# A minibinder against an archaeal DUF1801 protein

The binder covered a stretch of β-strands and neighbouring loops on a DUF1801 domain-containing protein from a Nitrososphaerota archaeon. Tryptophan, tyrosine and histidine side chains lined this surface, with charged residues among them. The 89-residue starting design met it with helices 2 and 3. All structures and changes in binding described here were computed, not measured.

Target sequence: MDCRGVESVSDPRKDVNQLLKTYDPRVSELAQKLRKLVKKTLPDAVETVKWGNPMYLLDGKNLAWIVGYSDHADLGFFVGAKLDSKLLEGTGKGIRHIKVRNEDDIKEAEFVRLLKEAAKLV

Starting binder, the initial lead: QEDEKEEIRKQIKNITEEFKQMKREFKKRKNSDDSEEVEEFFGFADEVIDEIKQHGDYESLDKLKNIFREFKRYFADGDEDLLQILLNQ

## E70→M

E70→M, in binder helix 3, was predicted to weaken binding. The glutamate had rested against target W51, whereas methionine found no stable partner. The binder also shifted, trading contacts with target N62 and V67 for others around S70, H72 and K99. The edit was dropped.

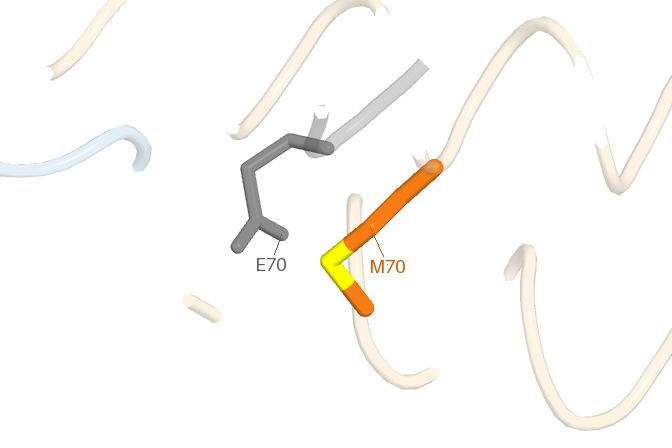
E70→M with the old binder overlaid on the new pose and no target residue near enough to draw; close-ups show old side chains gray, new ones orange and target residues blue. Only one of the repeated predictions is pictured each time, with dashes for its possible hydrogen bonds; a bond that most other predictions lack is treated as absent in the text.

## E40→D

Shortening a helix 2 side chain with E40→D left predicted binding about the same. Aspartate preserved the hydrogen bond to target N62 and the contact with F78, and also touched W51. Either acid seemed to serve, and E40 stayed.

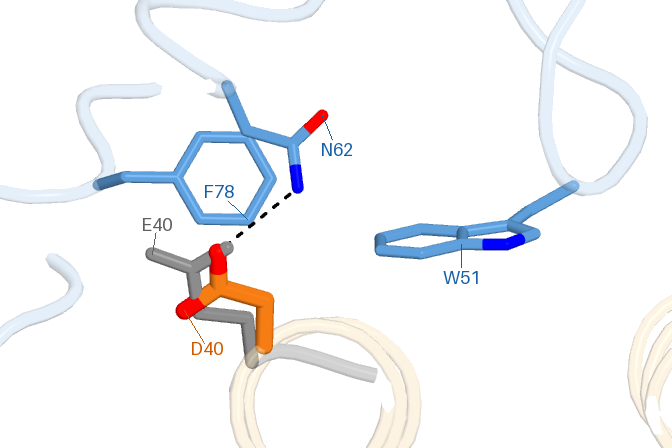
E40→D with target W51, N62 and F78.

## E37→Y

The predicted effect of E37→Y, in helix 2, was neutral. Glutamate had formed a salt bridge with target K50, touched W51 and hydrogen-bonded to N62. Tyrosine lay against K50 and W51 and hydrogen-bonded to the latter, perhaps offsetting the lost charge pair. It was not adopted.

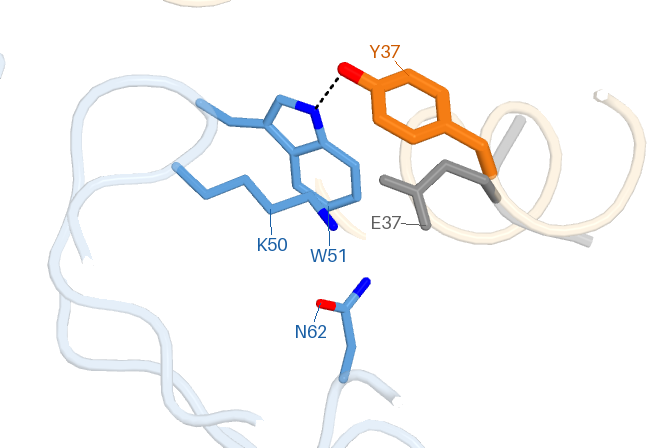
E37→Y with target K50, W51 and N62.

## E51→A

The candidate with E51→A, in helix 2, came out ahead in the prediction. Glutamate had hydrogen-bonded to target H72 and H97 and paired with K99, but it also sat near the negatively charged D74. Alanine retained only the contact with target Y69. Relief from repulsion, and from the cost of partly burying a charge, may have outweighed the lost bonds. This became the current lead.

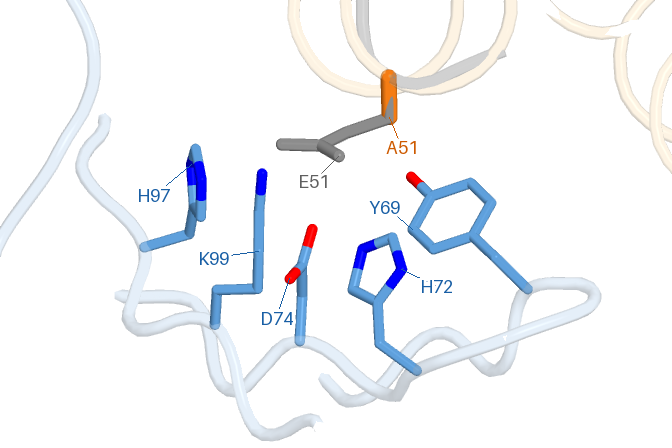
E51→A with target Y69, H72, D74, H97 and K99.

## F41→K

F41→K, in helix 2, was predicted to weaken binding severely. Phenylalanine had lain against target W51, but the lysine candidate could not be placed reliably on the target, so its contacts were unknown. Exchanging a hydrophobic ring for a charge plausibly disrupted that patch. F41 was retained.

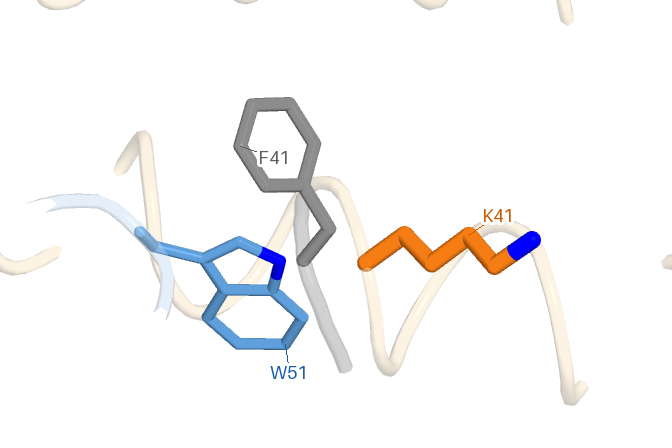
F41→K overlaid on the earlier design's pose, with target W51.

## E37→V

With E37→V, the design fell behind the current lead in the prediction. Valine lost the salt bridge to target K50 and only grazed W51, while binder I52 lost touch with target Y69. Unlike glutamate or tyrosine, valine was probably too short to engage this part of the surface, and it was discarded.

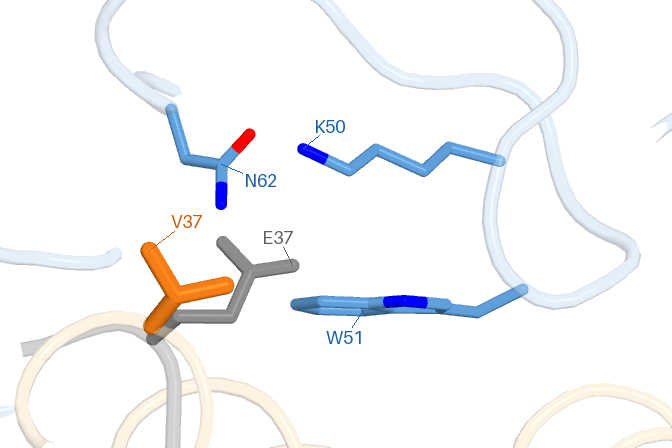
E37→V with target K50, W51 and N62.

## E47→T

E47→T, in helix 2, made little difference to predicted binding. Glutamate had contacted target W65 and I95 and hydrogen-bonded to H97. Threonine touched W65 and H97 without that bond, suggesting it contributed little. The current lead stood.

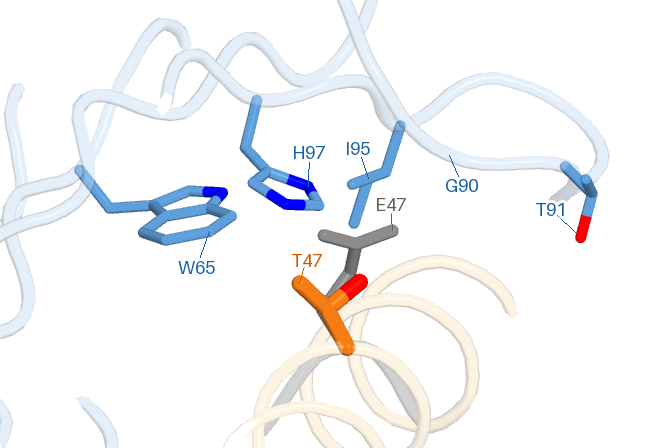
E47→T with target W65, G90, T91, I95 and H97.

## E47→D

The E47→D candidate came out level in the prediction. Aspartate maintained the hydrogen bond to target H97 and the I95 contact, but left W65 and approached the like charge of D74. The site appeared to tolerate this, and E47 remained.

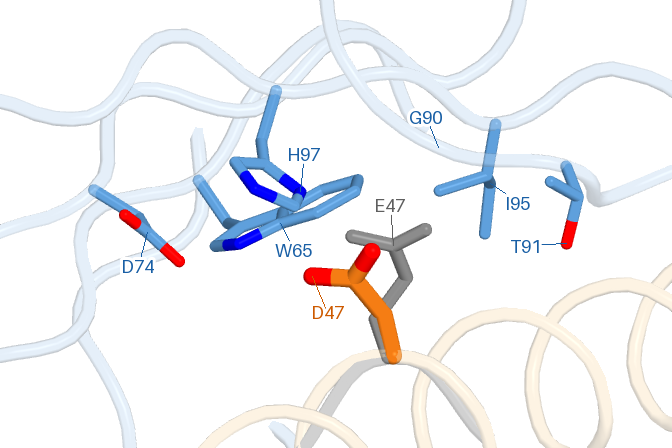
E47→D with target W65, D74, G90, T91, I95 and H97.

## H55→F

H55→F, at the end of helix 2, was predicted to strengthen binding. Histidine had hydrogen-bonded to target S70, while phenylalanine nestled against the whole loop segment of Y69, S70, D71 and H72. That broad fit of a nonpolar ring probably counted for more than the bond. Elsewhere, binder Y74 gained a hydrogen bond to target W51 as binder E37 lost contact with it. The current lead now carried A51 and F55.

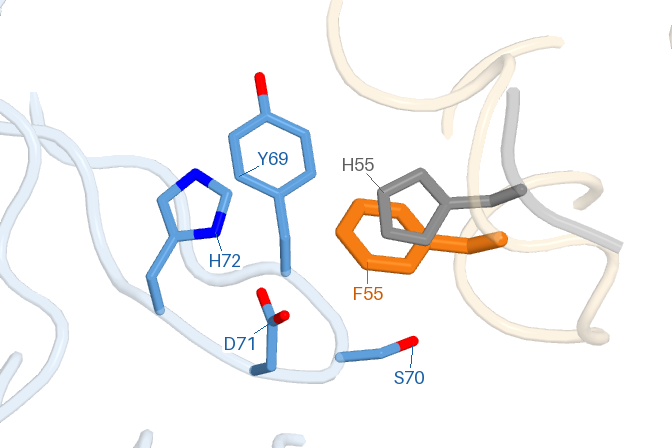
H55→F with target Y69, S70, D71 and H72.

## Y74→V

For Y74→V, in helix 3, the predicted effect was negative. Valine could not replace tyrosine's hydrogen bond to target W51 and made no lasting contact. Binder E37 regained its contacts with target W51 and N62, apparently without making up the loss. Y74 was kept.

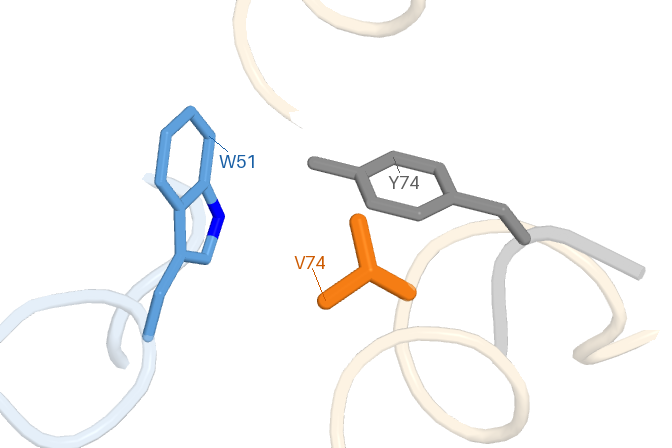
Y74→V with target W51.

## E70→M on the A51/F55 design

Made in this background, E70→M came out far behind in the prediction. This time methionine lay against target W51 just as glutamate had, so the contacts did not explain the penalty. Both methionine candidates argued for leaving E70 in place.

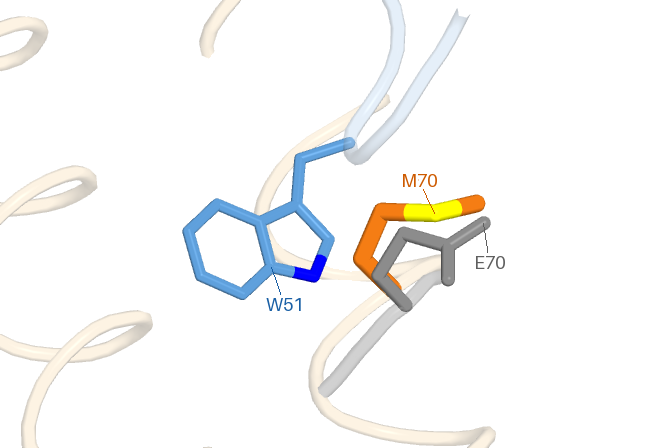
E70→M with target W51.

## E59→K

The charge reversal E59→K, in helix 3, had a strongly negative predicted effect. Glutamate had only brushed target Y23 and S70, and lysine held no steady contact. However, binder F55 came away from target Y69 and S70, and binder K63 from Y69. The damage may therefore have been indirect, through a looser fit against that loop. The edit was rejected.

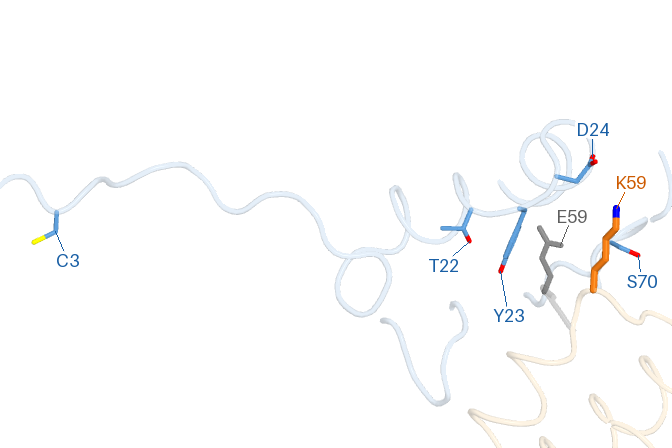
E59→K with target C3, T22, Y23, D24 and S70.

## F41→D

F41→D was predicted to weaken binding greatly. Aspartate still touched target W51 and formed a salt bridge with K50, but binder E37 lost its own bridge to K50 and binder Y74 its bond to W51. New contacts from binder F44 and F71 did not compensate. Since either charge was costly at position 41, the hydrophobic ring probably mattered, and it stayed.

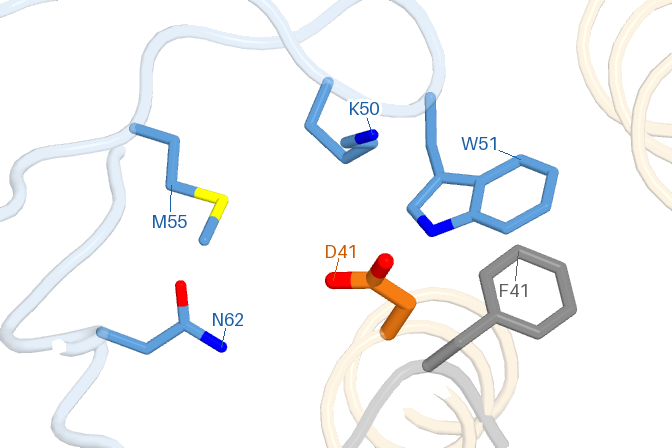
F41→D with target K50, W51, M55 and N62.

## D57→E

D57→E, in the loop between helices 2 and 3, put the candidate far behind in the prediction. The hydrogen bond to target S70 survived, but the longer acid came near target D71. Binder I52 and F55 both lost target Y69, and F55 also left S70. Repulsion and extra length may have unseated this end of the interface. D57 was retained.

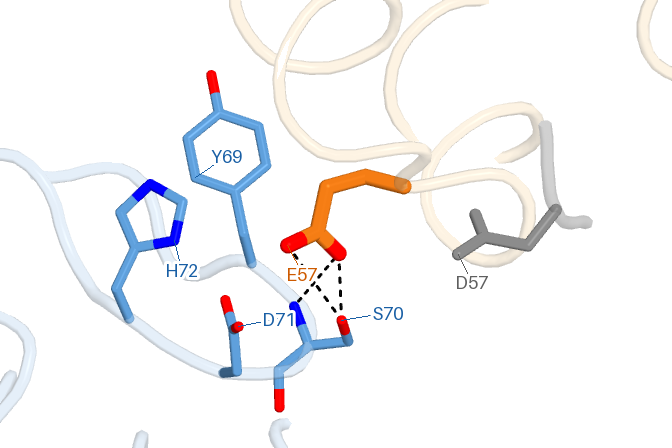
D57→E with the old binder overlaid on the new pose, showing target Y69, S70, D71 and H72.

## Y58→E

Predicted binding weakened with Y58→E, in helix 3. Neither side chain touched the target consistently, so the contacts offered no explanation. The current lead was unchanged.

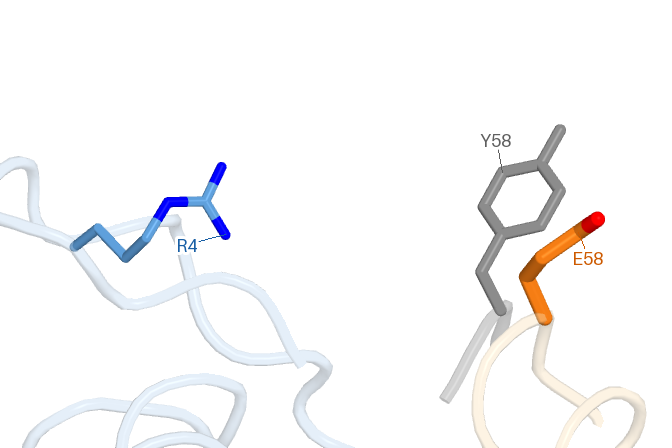
Y58→E with target R4.

## E47→S

E47→S had essentially no predicted effect. Serine touched only target W65, giving up the I95 contact and the H97 hydrogen bond. Like threonine and aspartate, it suggested a permissive position, but gave no reason to replace E47.

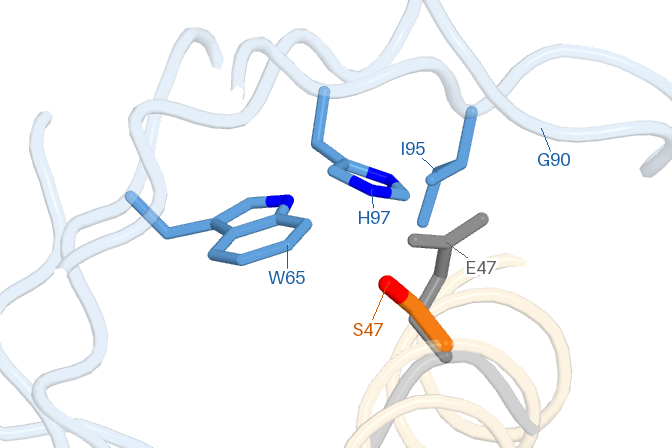
E47→S with target W65, G90, I95 and H97.

## F55→E

The predicted effect of F55→E was negative. The binder shifted, and glutamate formed salt bridges with target K99 and R101 but retained only H72 of the loop that phenylalanine had covered. Exposed charge pairs, which compete with water, were seemingly worth less than the ring's fit. F55 stayed.

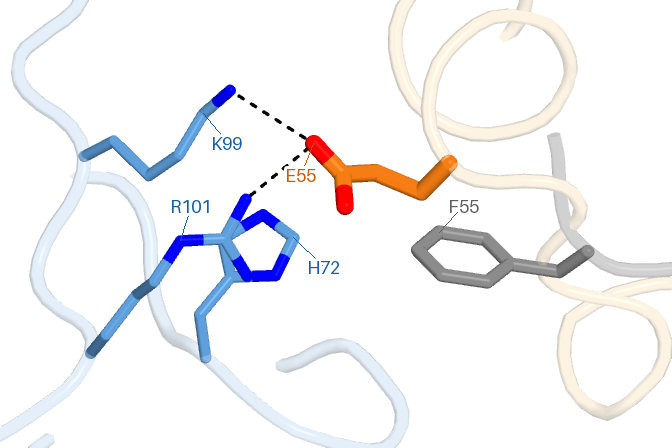
F55→E with the old binder overlaid on the new pose, showing target H72, K99 and R101.

## The resulting design

The best design combined E51→A and H55→F. It came out far ahead of the start in the prediction, with a confidently modelled interface.

Final sequence: QEDEKEEIRKQIKNITEEFKQMKREFKKRKNSDDSEEVEEFFGFADEVIDAIKQFGDYESLDKLKNIFREFKRYFADGDEDLLQILLNQ

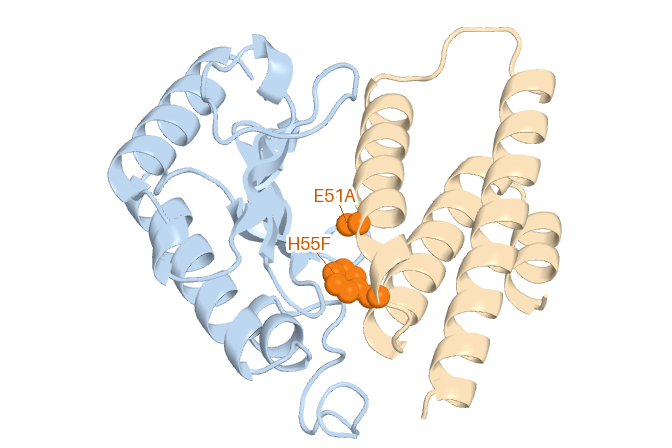
The final complex, with the target pale blue, the binder pale orange and side chains that differ from the start as orange spheres.

## What this target wants

Around target W51, the predictions favored the aromatic binder residues F41 and Y74, with glutamate rather than methionine at position 70. Binder position 37 did best with a side chain long enough to reach target K50, either glutamate or tyrosine. Binder F44 spanned target W51, N53, W65 and V67, although it was never edited.

At the target loop from Y69 to H72, they favored a small, uncharged residue at binder position 51, phenylalanine at 55 and the short acid D57. Binder I52 and K63, also unedited, added contacts with target Y69. Binder E59 and Y58 were worth preserving despite little or no direct contact, whereas position 40 accepted either acid and position 47 several polar residues.

The predictions disfavored a charge at binder position 41, valine at 37 or 74, glutamate at 51, 55, 57 or 58, and lysine at 59. Overall, they favored close packing against target W51 and the Y69 loop over additional salt bridges.